The target was UPF0102 protein D6705_02265, from Myxococcota.

Target sequence: MVPPAEAPSPRARGRRYEDVAVSLLRFAGLRVVERNVEAAGAEIDVVAEDRDGTWVFVEVRARAEGRRGRPEETVGPAKRRRIVRGATGYLVAHDLWERVPVRFDVIAVEGPCPGEGCALTFTADPDDPTVFASGSADGEGLVVRWYRGAFEA

Starting minibinder sequence: MPRLLKTEKKTVDGKNYEISLYDDGSIKIIVEPSVETMAEALRALRELSRENPDFEVLPGAPISITKRI

In silico complex, binder last:
């Protein structure tokens, strides 16, 4: 009797979706500094530094459902306040407060939970103000949307 | 429905790219795992275009880049 392959836990699925977001950030040229940071009572999914020296605090939102193509919603006011508080605490703790430009981004990942070694196809269309990367996790329709500067402090 | 016109292999800084031009002007770039950034892939495209006048990149041409992550 062969045991069935276990579906990844919600935590493992979250890590896989986050890995896609981190890969996109790195491929776009950002330095991923830290992941899953707690600061000032808030959780920050990704802290990155853009090539121009801007410090970027990224919220990763993931959906495994079949509601494909639907644009990701904006982050609500309460969540924005928590992220801003966390980012401020992080910047103070690292002696960066008021010394660097700061940006808040959202990366939305929709589709089947990606497997190891998925391939992503990125769009480099200069007429699109949002960089969309679409990829296939073993032939599935995984859609990634990166909202740069999704909100402000 | 776009039809493939040509595919060229390009090497920049020891990294290999496969760059395809389609009849609608679109371009597809497949990068090896060692390619770290989109900027590297776009530089390789620019170098190919400069070296090969038959591989013309039109302004606003759709460009897609495929990388295994």
């Amino acid at each position: 009797m062969v045991p069935p392959a276990e579906a990844p836990s919600p935590r493992a699925r979250g890590r896989r979706y986050e890995d896609v977001a981190v890969s996109l950030l790195r491929f776009a040229g950002l330095r991923v500094v830290e992941r899953n940071v707690e600061a000032a009572g808030a959780e920050i999914d990704v802290v990155a530094e853009d090539r121009d020296g801007t410090w970027v605090f990224v919220e990763v939102r993931a959906r495994a459902e079949g509601r494909r193509g639907r644009p990701e919603e904006t982050v609500g006011p309460a969540k924005r306040r928590r992220i801003v508080r966390g980012a401020t605490g992080y910047l103070v703790a690292h002696d960066l407060w008021e010394r660097v430009p700061v940006r808040f981004d959202v990366i939305a990942v929709e589709g089947p939970c990606p497997g190891e070694g998925c391939a992503l196809t990125f769009t480099a269309d200069p007429d699109d103000p949002t960089v969309f990367a679409s990829g296939s996790a073993d032939g599935e329709g995984l859609v990634v949307r990166w909202y740069r500067g999704a909100f402000e402090a | 429905m776009p039809r493939l016109l040509k595919t060229e292999k390009k090497t920049v800084d020891g990294k290999n790219y496969e760059i395809s031009l389609y009849d609608d002007g679109s371009i597809k770039i497949i990068v090896e795992p060692s390619v770290e950034t989109m900027a590297e892939a776009l530089r390789a495209l620019r170098e190919l275009s400069r070296e090969n006048p038959d591989f013309e990149v039109l302004p606003g041409a759709p460009i897609s880049i495929t990388k295994r992550i």

All structures and binding effects described here, however plausible, were computed rather than measured.

M38→K with R68→Q — predicted call: far worse than the starting design. M38, in the binder's first helix, had packed against the target's F27 and F122 and made a backbone hydrogen bond to F27. R68, in the binder's C-terminal strand, had lain against target G117 and A119, hydrogen-bonding to the G117 backbone. The variant could not be placed reliably on the target. A charge beside two aromatic rings may have been costly, though either substitution could have been responsible.

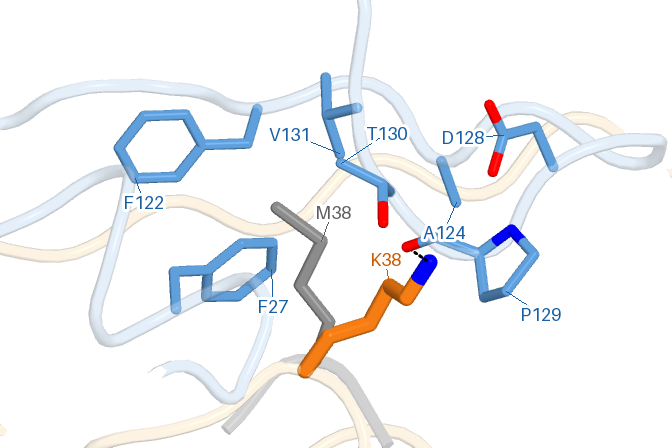
M38→K near target F27 and F122, with the old side chain gray, the new one orange and target residues blue. Here and below, any dashes link polar atoms that lie close in one sampled model; the text goes by what most predictions agree on, which may be fewer bonds.

With T37→A, K67→F and R68→Y in place, the running best was predicted to remain by far the better binder. The binder's loop residue T37 had only grazed target R26, F27 and G29, whereas K67, in the terminal strand, had packed on F27 and paired its backbone with target L120. No dependable binding mode emerged, so the effect of the two new rings could not be separated from the loss of the arginine.

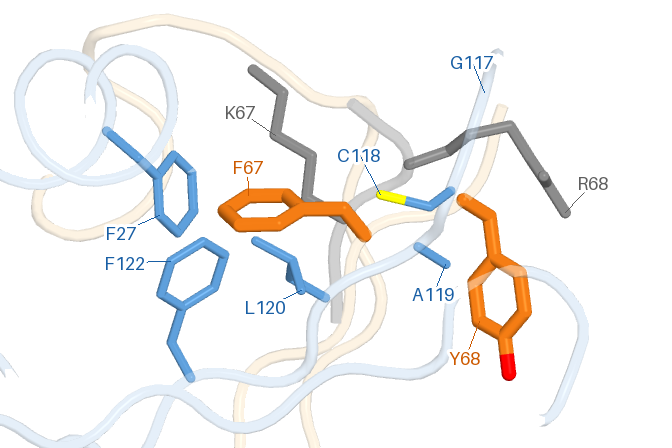
K67→F and R68→Y, laid onto the earlier design's pose, near target F27, A119 and L120.

M38→L and L42→A, both in the binder's first helix, produced looser predicted binding than the running best. The modelled complex became uncertain. Leucine kept position 38 hydrophobic but offered target F27 and F122 a branched, less adaptable shape. L42 had made no consistent contact with the target, so any cost of trimming it was probably indirect, perhaps through the binder's own packing.

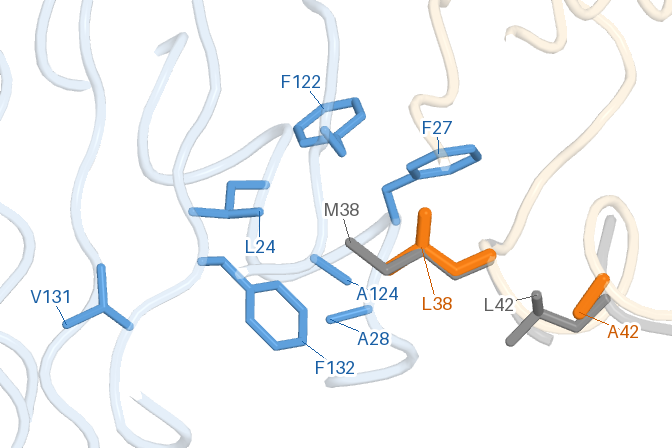
M38→L and L42→A near target L24, F27 and F122.

Against the target, the form with K67→W, R68→S and I69→V was predicted to perform better than the running best, and all three substitutions were carried forward. The binder's W67 kept the backbone bond to target L120 and the packing on F27, added packing on L24, L120, T121 and F122, and hydrogen-bonded to S23. A tryptophan suits such a site, where a broad ring can cover hydrophobic residues from both helix and strand while its NH can reach a polar partner.

Binder S68 gave up the arginine's hold on target G117 and A119, retaining only glancing contact. V69, at the binder's tip, matched isoleucine in packing on target V20, S23, C118 and L120 and in bonding to the C118 backbone. The contacts suggested that W67 drove the gain, although it was not tested alone.

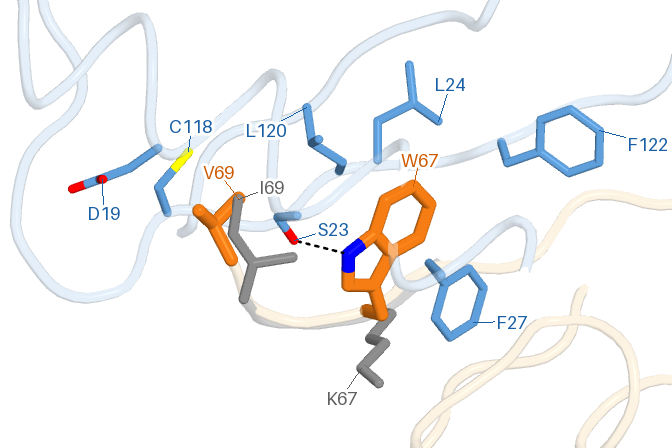
K67→W and I69→V near target S23, L24, F27, L120 and F122.

Carrying S64→V, T66→E and V69→I, the binder was predicted to form a far weaker interaction than the running best, with no settled position on the target. In the terminal strand, S64 had brushed target T121 to T123, and T66 had hydrogen-bonded to T121. Isoleucine at 69 had fitted in the starting design, so suspicion fell more on the other two, particularly the exchange of a short hydroxyl for a long, charged glutamate.

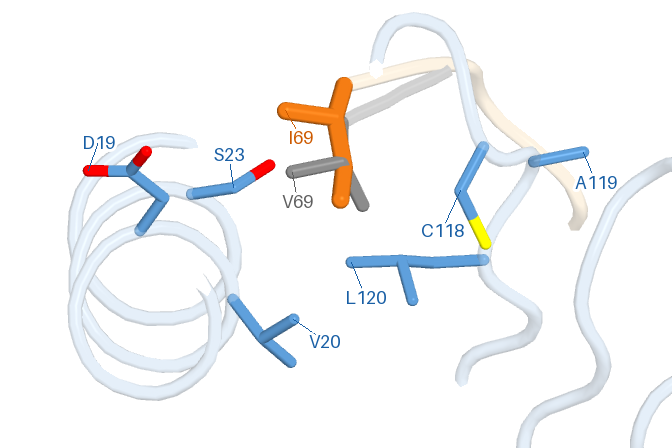
V69→I near target V20, S23, C118 and L120.

For the variant with I63→Q, I65→H and V69→M, predicted affinity declined sharply. The binder's strand residues I63 and I65 had made backbone bonds to target A124 and F122 respectively, and I65 had also packed on F27. The model no longer found a convincing complex. All three substitutions removed beta-branched side chains, which favor an extended backbone, so the pairing between binder and target strands may have suffered.

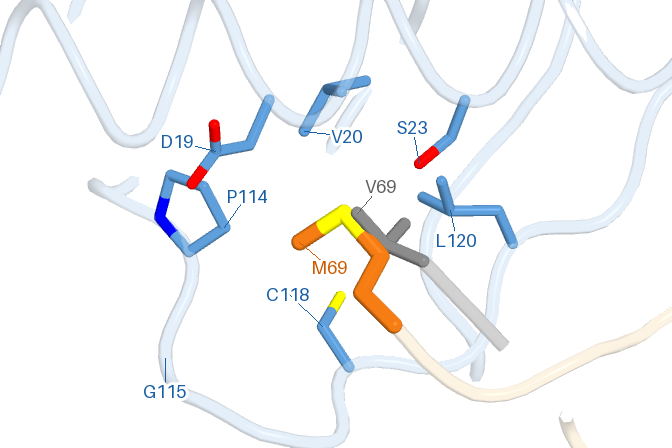
V69→M near target V20, C118 and L120.

M38→K, W67→K and V69→I — predicted call: far worse than the running best. No trustworthy pose remained. Two substitutions restored starting residues, giving up the tryptophan's broad coverage of the target's helix and strand. The third again put lysine beside target F27 and F122, strengthening the suspicion that a positive charge was unwelcome at binder position 38.

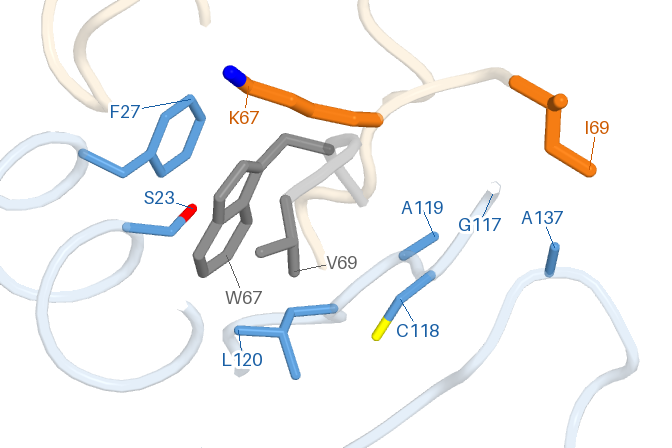
W67→K and V69→I, laid onto the earlier design's pose, near target F27, C118 and L120.

When V31→A, P62→L and I63→N went ahead, the running best stayed far in front as a predicted binder. V31, in the binder's third strand, had packed on target F27, and P62, in the loop before the terminal strand, had skimmed T123. The variant's placement was unresolved. Losing a rigid proline and a strand-favoring isoleucine together might have loosened the segment that paired with target A124.

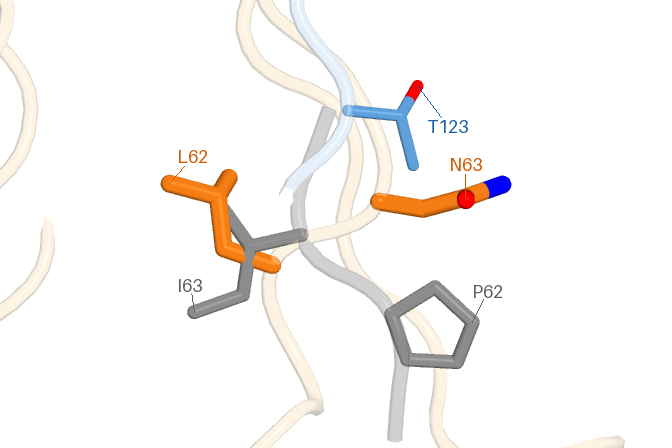
I63→N and P62→L, laid onto the earlier design's pose, near target T123.

E36→I and W67→V, compared with the running best, produced much looser predicted binding and no credible docked arrangement. The binder's loop residue E36 had been at the fringe of target R26 and F27, while W67 had been central. Valine is hydrophobic and suits a strand, but it could neither span the same surface nor hydrogen-bond to target S23, making it the likelier cause.

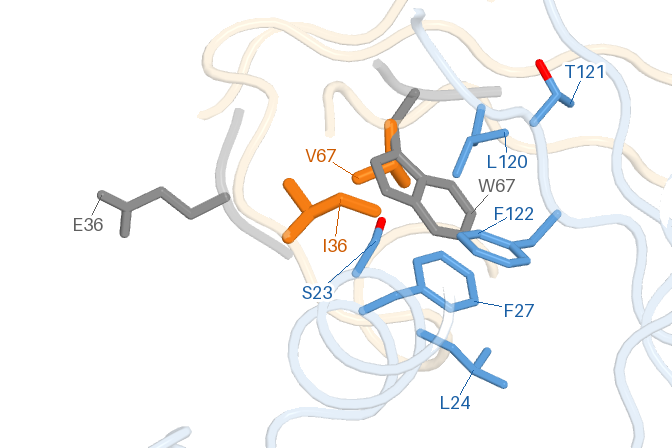
W67→V and E36→I near target S23, L24, F27 and F122.

Against the target, the T66→L and W67→D form was predicted to perform far worse than the running best. Its binding geometry was left in doubt. Leucine had no hydroxyl for the bond to target T121, and aspartate offered a small, charged group to the hydrophobic patch around L24, F27 and L120. Either mismatch could have accounted for the loss.

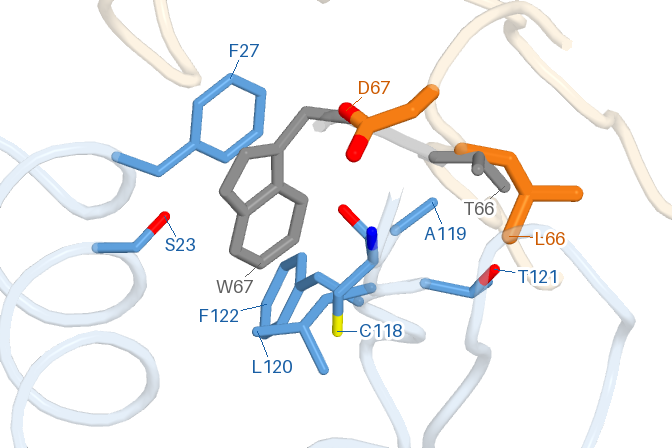
W67→D and T66→L, laid onto the earlier design's pose, near target F27, L120 and T121.

Carrying T37→A, I63→A and I65→M, the binder made a much weaker modelled interaction than the running best and could not be positioned with confidence. T37 had been peripheral, but both isoleucines belonged to the binder strand that paired with target F122 and A124. Methionine kept a hydrophobic group available for target F27, so the loss may have reflected side-chain shape or reduced strand preference.

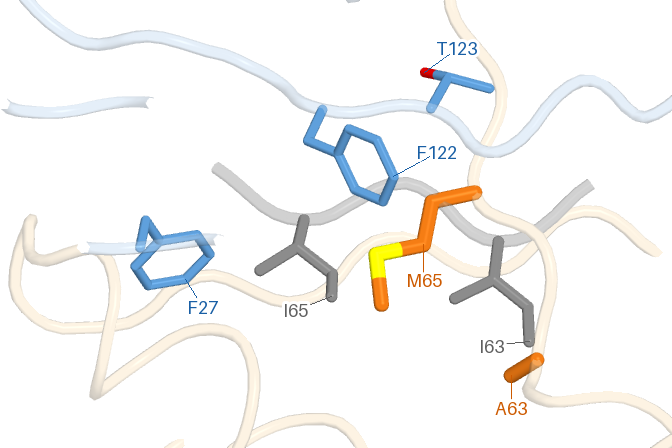
I63→A and I65→M, laid onto the earlier design's pose, near target F27, F122 and T123.

For the M38→L and P62→Q variant, predicted affinity declined. Binder L38 preserved the backbone bond to target F27 and the packing on F27 and F122, and Q62 rested against T123 more fully than proline had. Elsewhere, binder V31 lost touch with F27. These modest shifts did not clearly explain the outcome, but leucine at 38 had now featured in two weaker variants.

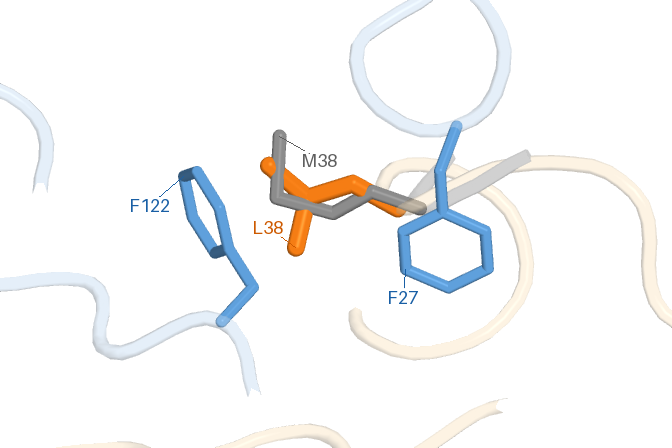
M38→L near target F27 and F122.

E36→K, P62→I and S64→E — predicted call: far worse than the running best. All three binder residues had made only slight contact, E36 with target R26 and F27, and the others around T123, yet the variant had no well-defined pose. The old contacts offered little explanation. Lysine might have been repelled by target R26, or the entry to the binder's terminal strand might have been disturbed.

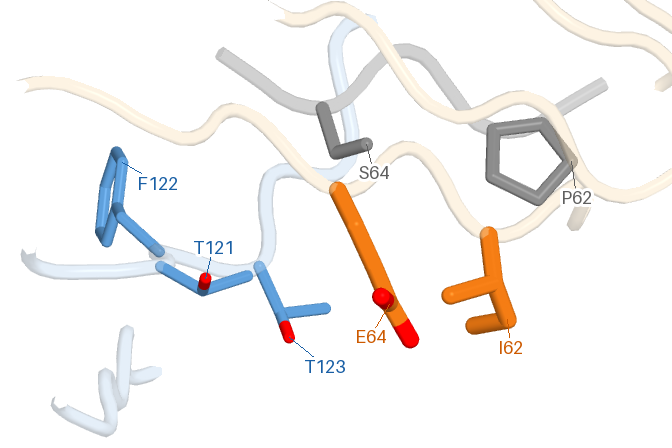
S64→E and P62→I near target T121, F122 and T123.

With I65→L, S68→M and V69→Y introduced, the running best remained much the better binder in prediction. The model could not settle the variant on the target. Leucine altered the branching against target F27, and methionine enlarged a lightly engaged position that had earlier accommodated arginine. Tyrosine may have been too bulky for the spot valine had occupied among target V20, C118 and L120.

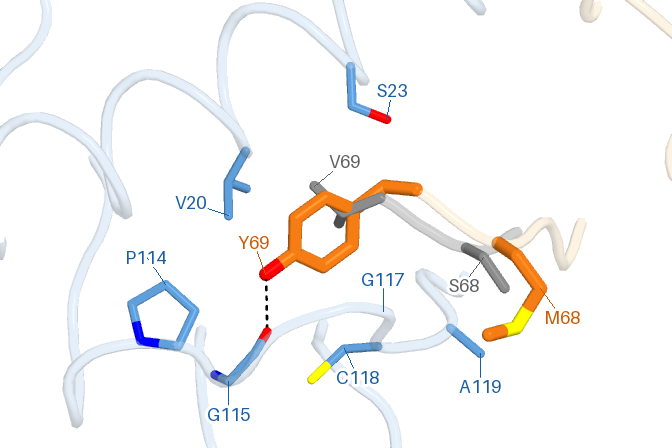
V69→Y and S68→M near target V20, S23 and C118.

E36→Y, S64→N and I65→V produced far looser predicted binding than the running best, leaving the complex poorly defined. Of these binder positions, only 65 had been firmly engaged. Valine retained its beta branch but had less reach toward target F27. That could have mattered, as could the larger residues at the two marginal positions.

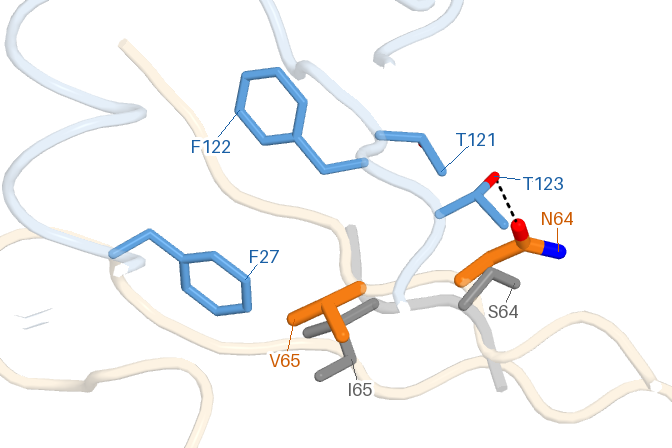
I65→V and S64→N near target F27, T121 and F122.

Against the target, the T37→Y and S64→Y form was expected to perform far worse than the running best, and it gave no reliable pose. Both small binder residues had sat at the interface margin, T37 beside target R26 and F27, and S64 beside T121 to T123. Light contact need not mean spare room, and the rings may have crowded the target or disturbed the binder's fold.

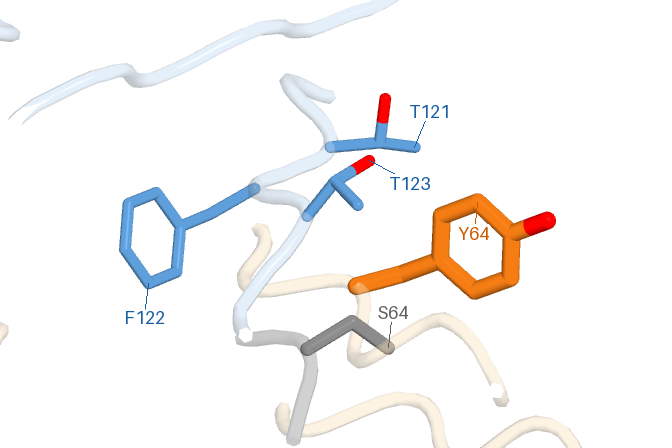
S64→Y near target T121, F122 and T123.

Carrying E36→P and M38→Q, the binder formed a predicted interaction far stronger than that of the running best, and both substitutions were carried forward. Their own contacts hardly changed: P36 still only grazed target R26 and F27, while Q38 kept the backbone bond to F27 and the packing on F27 and F122. The differences lay nearby. Binder V35 now packed on target R26 and F27, and W67 gained packing on S23 while losing it on T121. Binder V31 also left F27, so that contact appeared dispensable.

Proline may have stiffened the loop ahead of the binder's first helix, presenting V35 to the target. Glutamine, like methionine, is uncharged and has no branch near the backbone, which might explain why it was accommodated where variants with lysine or leucine fared badly. Neither substitution could be credited alone.

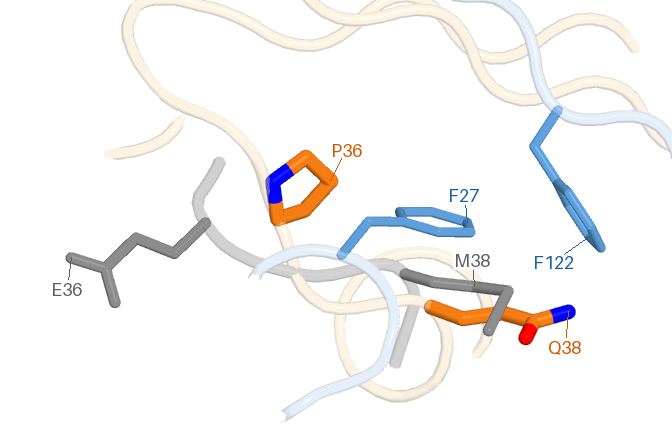
M38→Q and E36→P near target F27 and F122.

For the T37→D and S68→A variant, predicted affinity declined against the new running best. Binder D37 formed a salt bridge with target R51, where threonine had merely skirted R26, F27 and G29. A68 stayed as lightly engaged with target C118 and A119 as serine had been. The contacts did not explain the decline, though an exposed ion pair often fails to repay the cost of shedding water.

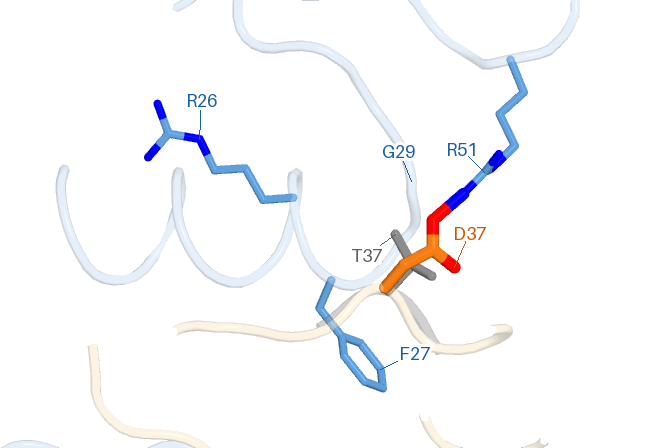
T37→D near target R26, F27 and R51.

P36→V, T66→I and V69→Y — predicted call: far worse than the running best. No persuasive bound structure was obtained. The variant surrendered the binder's loop proline and the hydroxyl bonded to target T121, and again put a large ring where valine had packed against target D19, V20, C118 and L120. Each was a plausible liability.

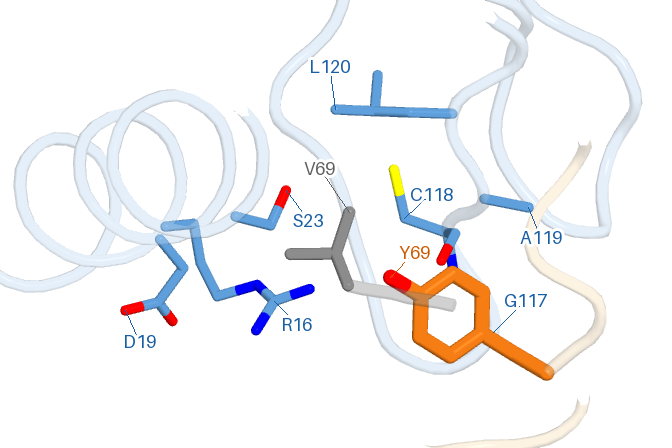
V69→Y, laid onto the earlier design's pose, near target D19, C118 and L120.

The overall best design combined E36→P, M38→Q, K67→W, R68→S and I69→V. It was predicted to bind far better than the start, with a confidently modelled interface.

Final binder sequence: MPRLLKTEKKTVDGKNYEISLYDDGSIKIIVEPSVPTQAEALRALRELSRENPDFEVLPGAPISITWSV

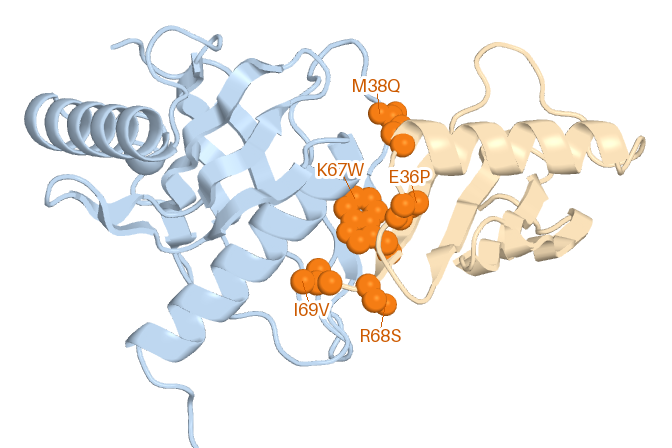
The whole final complex, with the target pale blue, the binder pale orange and the side chains changed from the start as orange spheres.

The predictions favored a binder that paired its terminal strand with the target's C118 to F122 backbone, through positions 69, 67 and 65, and surrounded target F27 with V35, Q38, I65 and W67. Position 67 did best with a large aromatic able to cover target L24, F27, L120 and F122 and hydrogen-bond to S23. The favored neighbors were isoleucine at 65, threonine at 66 for the bond to target T121, and a compact hydrophobic residue at 69. Around the binder's first helix, the best pairing was proline at 36 with the neutral, flexible glutamine at 38. Serine sufficed at 68.

The predictions disfavored lysine or leucine at binder position 38, small or charged replacements for W67, tyrosine at 69, larger residues at 64, and changes to P62, I63, I65 or T66. A variant that added a salt bridge to target R51 also fell short. Because every variant combined substitutions, these preferences were firmer for the combinations than for any single residue.